# Substitutions in a minibinder for a PilZ domain-containing protein

The target is a PilZ domain-containing protein from Rhodospirillales.

Target sequence: MATQEIARNVEQAASGTQEVSSNIIQVTDVSGQSGEAAAQQLEAAEQVKSGIDHMNERLLEIIRDSQDPEYSTRHAMGQRVSVTVGGVVKETTLHFLSMGGGVVLDRGLDVTEGDAFTIDLPDLGPYQASIVAKTEDHTHARLDMDDAEAERLMAFIRALA

Starting binder sequence: SKEELKELLKENKENKAFAKKEYRKYMKHLRKQGGKGRKPQKAARKIFRIFMKQFRQIYETIVWLMG

In silico complex, binder last:
Amino acid sequence: MATQEIARNVEQAASGTQEVSSNIIQVTDVSGQSGEAAAQQLEAAEQVKSGIDHMNERLLEIIRDSQDPEYSTRHAMGQRVSVTVGGVVKETTLHFLSMGGGVVLDRGLDVTEGDAFTIDLPDLGPYQASIVAKTEDHTHARLDMDDAEAERLMAFIRALA
Amino acid sequence: SKEELKELLKENKENKAFAKKEYRKYMKHLRKQGGKGRKPQKAARKIFRIFMKQFRQIYETIVWLMG
């Protein structure tokens, strides 16, 4: 996903929370059915909406003020790689790799957020990594790199261009 | 920053948990009203679905930005 698409998606999310405000008003129209409970739900919904708006605003600021796009750009790899999880070697597809150390793998690795593992990267060899999150489509991880490892990764990715 | 993104991830999880808690509380209240709350239930459910979609999109955006 390109950086511009992420910013657009965050802006669309803010538009979605505007729809919430419209629907909230309709919830409070039901008088005679525990007005106190409806008012509490309205307040809770407004609090949630405010939290969502705040998080989206911070994400847009991070994107706008962020690191060189070169570091965050995901490079399509599509290669089968070996990972070692808890001493067990498994194969998965390396879908994306970023210069900042982002790694996108298959679902189905039977891992939990925070788990440490080793990934054998093409032409680079083994890197330490940890699971960041599992999404609907993929497993996301981040490389735990020292400076030398980071420099080698950067050089490798730049050579792909 | 990575610390900022990790803090946002935690904030997203906390907001999601709060939204779920308040939604369940309100739906439990409406069920006690024996069907009188059908229109408020529909509206509340729609709002809740919008929130859950937003939390998922925020989560995926944070994860993508982290790496």

All structures and effects described here are predictions from a structural model, plausible but not verified by experiment.

## Design 1: E22S

Introducing E22S into the binder leaves its predicted affinity essentially unchanged. In the binder's first helix, E22 rests against target A44, whereas the shorter serine only grazes target Q41 and A44. The glutamate's contact appears to contribute little, and the starting binder remains the parent sequence.

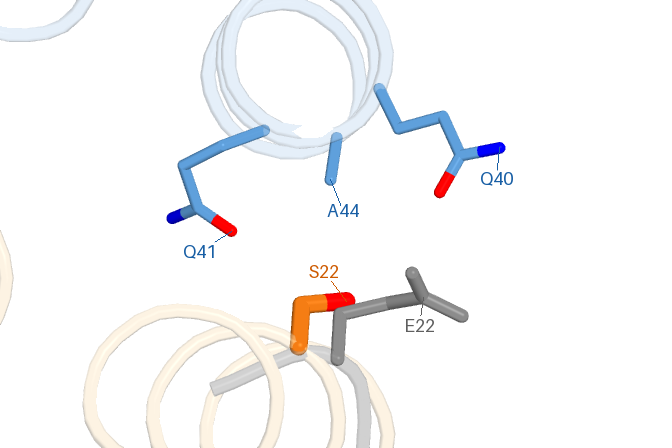
E22S near target Q40, Q41 and A44, with the old side chain gray, the new one orange and target residues blue. Here and below, any dashes link polar atoms that lie close in one sampled model; only those that persist from model to model count as bonds in the text.

## Design 2: T61N

Following T61N, predicted binding is unaltered. This position in the binder's second helix exchanges a contact with target L59 for one with target I6. Trading one hydrophobic neighbor for another seems to bring no net gain, and the substitution is set aside.

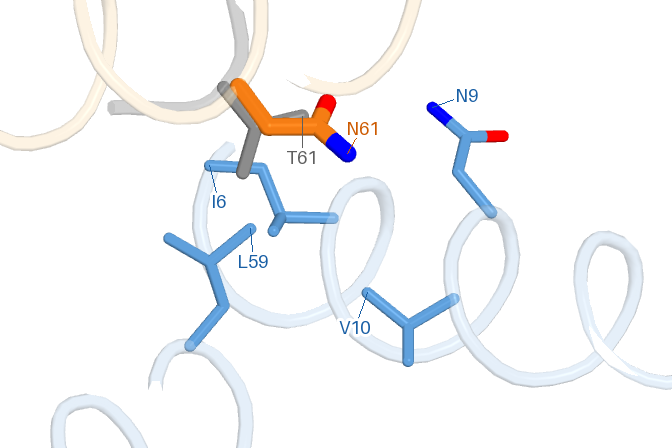
T61N with target I6, N9, V10 and L59.

## Design 3: K2R, Y59E and W64N

Binding is modelled for K2R, Y59E and W64N together, which neither help nor hurt. Binder R2 keeps the lysine's contact with target R142, bringing two positive charges close. Position 59 shifts from target A133 to T135. N64 loses the tryptophan's contacts with target M1 and I6, but still touches R74 and hydrogen-bonds to the S72 backbone.

Elsewhere, binder K16 and R56 gain salt bridges to target E136 and D137, while several contacts with target M55 disappear. Gains and losses may cancel, and the parent sequence stays.

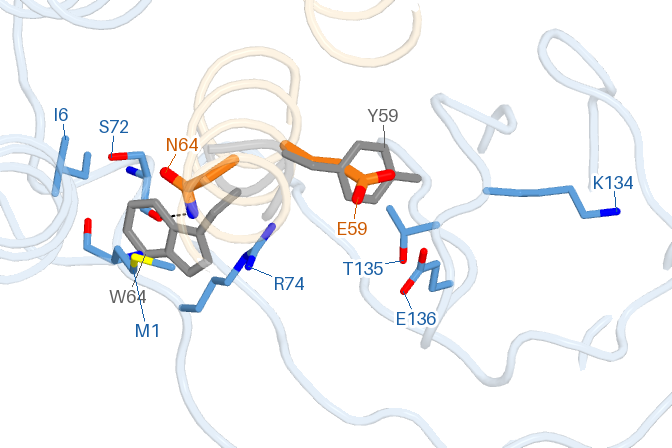
W64N and Y59E with target M1, I6, S72, R74, K134, T135 and E136.

## Design 4: L9K and I47Q

The predicted effect of L9K with I47Q on affinity is beneficial. Binder position 9, in the first helix, makes no lasting target contact as either residue. In the second helix, Q47 keeps the isoleucine's contacts with target V20 and N23 but loses I24, while binder A43 and I58 gain contacts with target V27 and I52.

Glutamine may suit this partly polar surface, but neither substitution can be credited alone. Both enter the parent sequence.

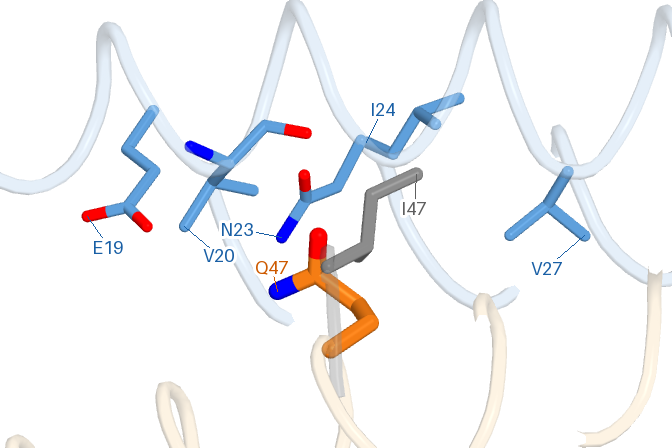
I47Q with target E19, V20, N23, I24 and V27.

## Design 5: F18Y

Introducing F18Y makes no appreciable difference to computed affinity. Both rings lie against target A44, Q47 and V48, and the added hydroxyl finds no hydrogen-bond partner on the target. The ring itself probably does the work, and the parent sequence keeps F18.

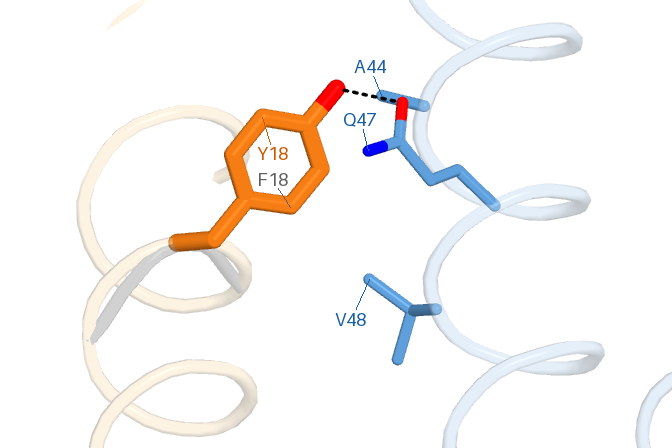
F18Y with target A44, Q47 and V48, the old binder superimposed on the new pose.

## Design 6: H29K

Following H29K, binding is expected to stay about the same. Late in the binder's first helix, histidine touches target A37, while lysine instead hydrogen-bonds to target Q40. A hydrogen bond that competes with water may be worth no more than the contact it replaces, and H29 stays.

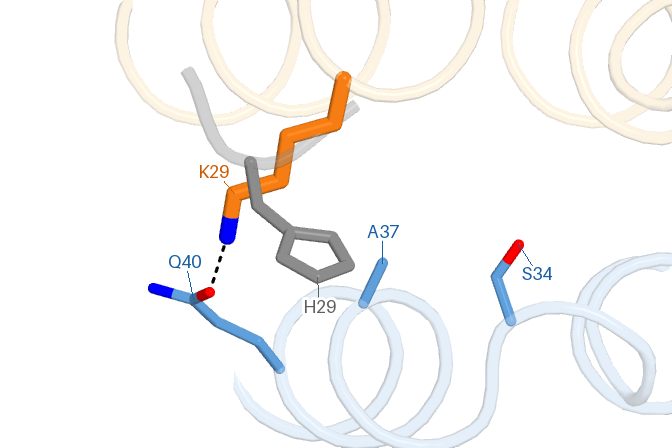
H29K with target S34, A37 and Q40.

## Design 7: E11M

Binding is modelled for E11M, which proves neutral. Binder E11 hydrogen-bonds to target H54 and touches M55. Methionine gives up the hydrogen bond but lies against both residues, so nonpolar contact plausibly compensates. The parent sequence is unchanged.

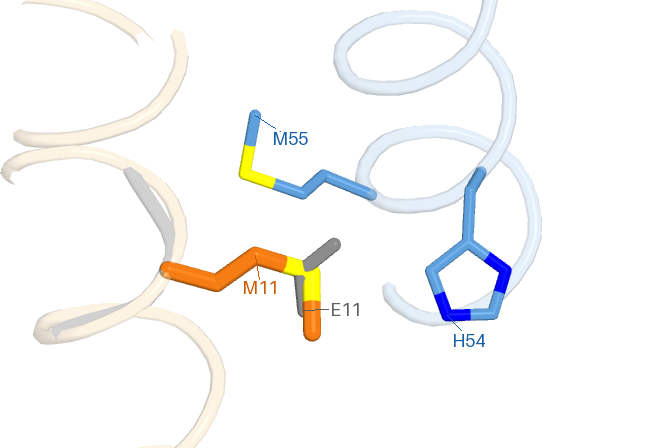
E11M with target H54 and M55, the old binder superimposed on the new pose.

## Design 8: K46Q

No effect on affinity is expected from K46Q. In the binder's second helix, K46 rests against target N23, which glutamine only brushes. Neither that contact nor the positive charge seems important, and the substitution is not carried forward.

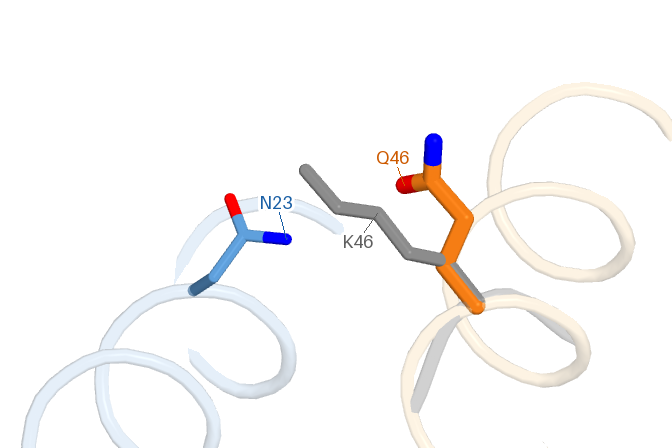
K46Q beside target N23, the old binder superimposed on the new pose.

## Design 9: H29Q, A43V and Q57M

Introducing H29Q, A43V and Q57M leaves predicted affinity where it was. Binder Q29 loosens the contact with target A37. V43 extends the alanine's contact with target V27 to Q26 and V30, and M57 reaches target N9 and Q12, where glutamine only skimmed A13.

Binder Q54, however, loses its hydrogen bond to the target A13 backbone. The added contact yields no net advantage, and none of these substitutions is kept.

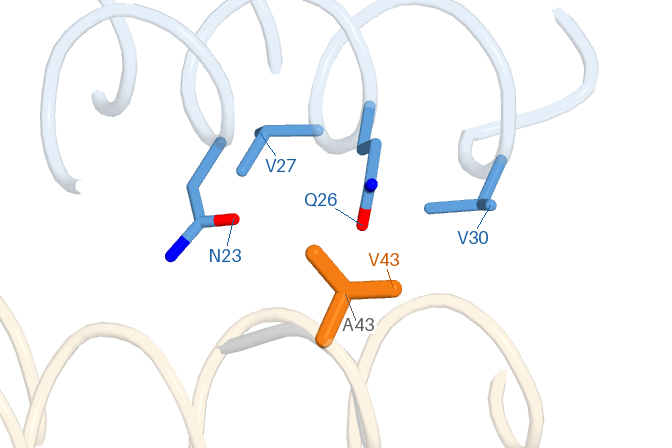
A43V with target N23, Q26, V27 and V30, the old binder superimposed on the new pose.

## Design 10: L5V, Y59H and I62T

Following L5V, Y59H and I62T, modelled binding is much as before. Binder V5 preserves the leucine's contact with target I62, and position 59 has no persistent partner before or after. The smaller T62 largely withdraws from target L59, while binder I58 picks up that contact and may compensate. The parent sequence stands.

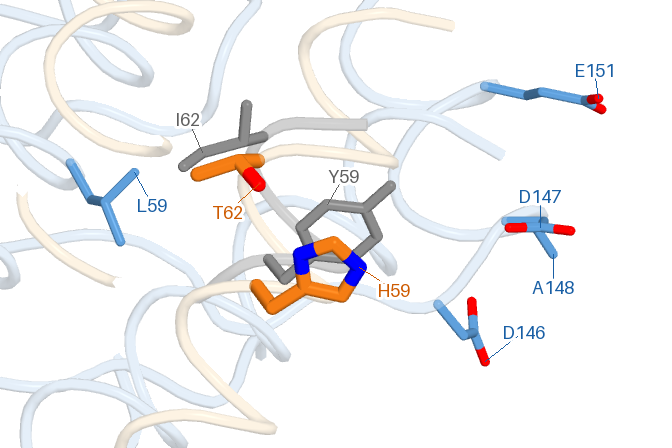
Y59H and I62T with target L59, D146, D147, A148 and E151.

## Design 11: V63A

Binding is modelled for V63A, which helps. Near the end of the binder's second helix, V63 has no stable target contact in the parent sequence. Alanine settles against target H140, in a strand, and hydrogen-bonds to it through the binder's backbone. Binder Y59 and W64 also gain interactions with target K134 and R74.

The smaller side chain, which also favors helices, probably lets this segment seat more closely. A63 joins the parent sequence.

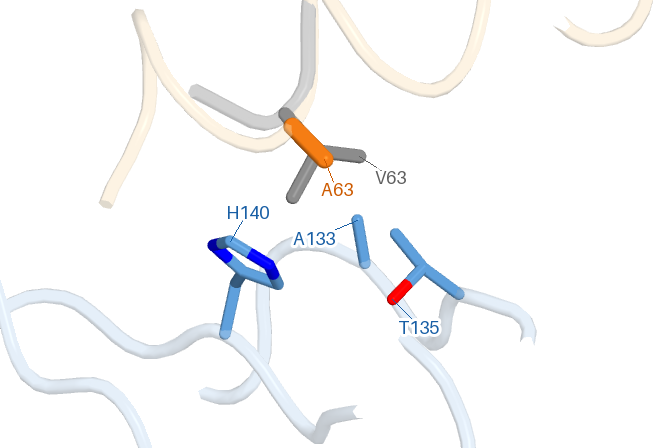
V63A with target A133, T135 and H140, the old binder superimposed on the new pose.

## Design 12: T61N, I62T and G67S

The predicted effect of T61N, I62T and G67S on affinity is favorable. Binder N61 keeps the contact with target L59, adds I6 and hydrogen-bonds to N9, while T62 again pulls back from L59. At the binder's C-terminus, S67 trades the glycine's backbone hydrogen bond to target V103 for light contacts with G102, V132 and H140 through R142. Binder K16 gains a salt bridge to target E136.

T61N alone was neutral in an earlier background, so the gain may depend on the combination or on intervening substitutions. All three pass into the parent sequence.

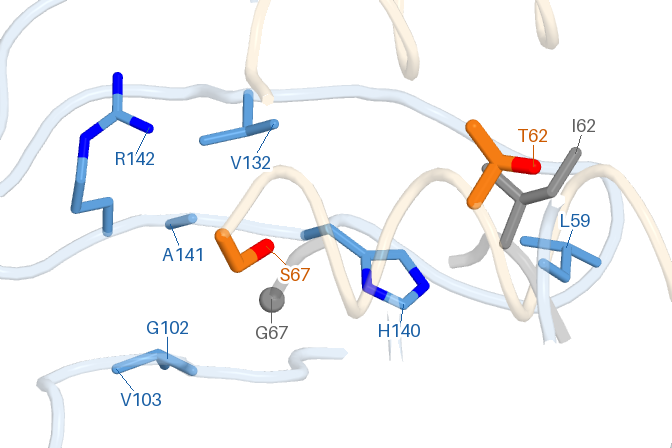
G67S and I62T with target L59, G102, V103, V132, H140, A141 and R142.

## Design 13: E4K and A63G

Introducing E4K and A63G sharply decreases predicted affinity. Binder K4 leans on target I62, where glutamate only grazed R58 and I62. G63 loses most of the alanine's contact with target H140, and the salt bridges from binder K16 and R56 to target E136 and D137 disappear.

Glycine removes a methyl group and tends to loosen helices, making it the likelier cause, although E4K may contribute. Neither is kept.

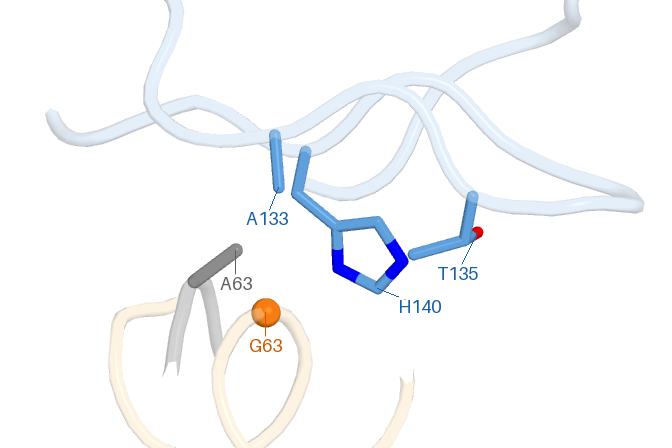
A63G with target A133, T135 and H140.

## Design 14: W64E

Following W64E, predicted binding is greatly reduced. Binder W64 now lies among target I6, R74, S98, G102 and V104 and hydrogen-bonds to the S72 backbone. Glutamate loses all of this and sits near the like-charged target E5. Lost packing and repulsion probably both matter, and the parent sequence retains tryptophan.

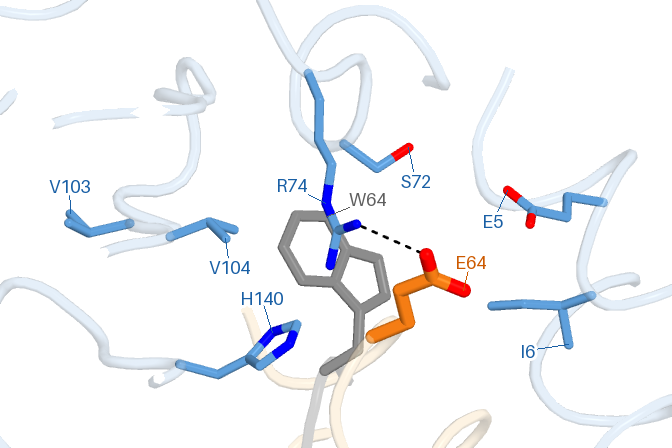
W64E with target E5, I6, S72, R74, V103, V104 and H140.

## Design 15: K46D

Binding is modelled for K46D, which neither helps nor hurts. In this parent sequence, K46 forms a salt bridge with target E19, whereas aspartate makes no sustained contact. Together with K46Q, this suggests that the charge here matters little. K46 stays.

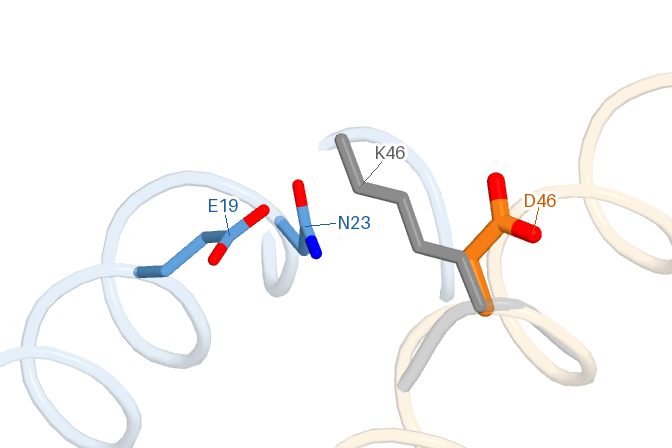
K46D with target E19 and N23.

## Design 16: W64N

The predicted effect of W64N on affinity is strongly detrimental. Asparagine still touches target I6 and hydrogen-bonds to R74, but loses the tryptophan's interactions with S72, S98, G102 and V104.

The same substitution was tolerated in design 3, where it had two companions and replaced a tryptophan with a less extensive site. The ring seems to matter more once it is seated against the target's strands, and W64 is retained.

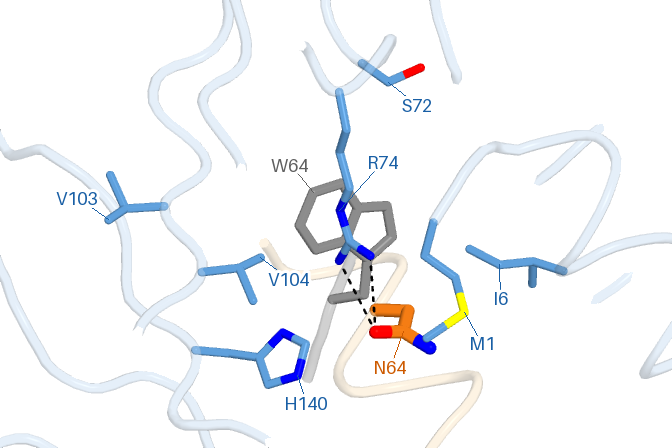
W64N with target M1, I6, S72, R74, V103, V104 and H140.

## Design 17: E7R, K36E and E60D

Introducing E7R, K36E and E60D greatly lowers computed affinity. Binder position 7 has no lasting target contact in either form, and E36 gains a hydrogen bond to target S31, which lysine only brushed. Binder E60 hydrogen-bonds to target T135, H138 and H140, but D60 only just reaches T135. The salt bridges to target E136 and D137 are also lost.

Aspartate is one methylene shorter and probably cannot span this network, though the substitutions are not tested separately. The parent sequence is kept.

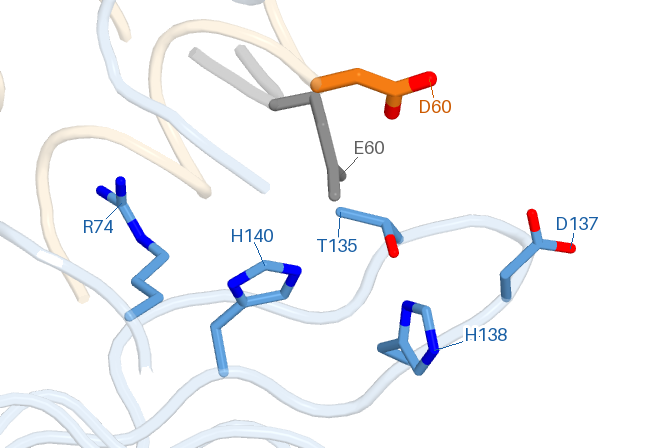
E60D with target R74, T135, D137, H138 and H140.

## The best design

Design 12 is the best overall, carrying L9K, I47Q, T61N, I62T, V63A and G67S. It is predicted to bind far better than the starting binder, with a confidently modelled interface.

Final sequence: SKEELKELKKENKENKAFAKKEYRKYMKHLRKQGGKGRKPQKAARKQFRIFMKQFRQIYENTAWLMS

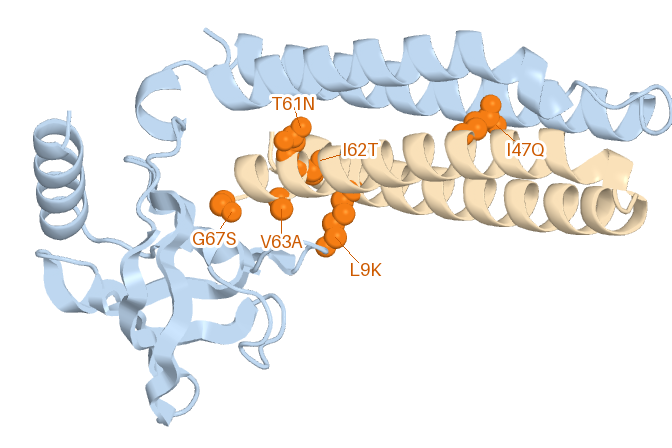
The final complex, with the target pale blue, the binder pale orange and side chains that differ from the start as orange spheres.

## What this target wants from a binder

The predictions favor a hydrophobic face against the target's helices. Binder L8, F18, I50, F51, F55 and I58 cover target V20, V48, I52, M55 and L59. Of these binder positions only 18 is varied, and it accepts either phenylalanine or tyrosine.

The clearest preferences lie near the binder's C-terminus. Position 64 favors the large tryptophan ring among target I6, R74 and V104, and position 63 favors alanine over valine against target H140. Position 60 appears to need glutamate's reach to target T135, H138 and H140. Q47 and N61 provide hydrogen bonds to target Q41 and N9, although each helps only as part of a group of substitutions.

Binder positions 11, 22, 29 and 46 tolerate the substitutions tried, with no predicted gain. In the best design, the predictions argue against glutamate or asparagine at 64 and, less certainly, glycine at 63 or aspartate at 60. Each sharply weaker design also loses the salt bridge from binder K16 to target E136, though that may be a symptom of a shifted pose rather than the cause.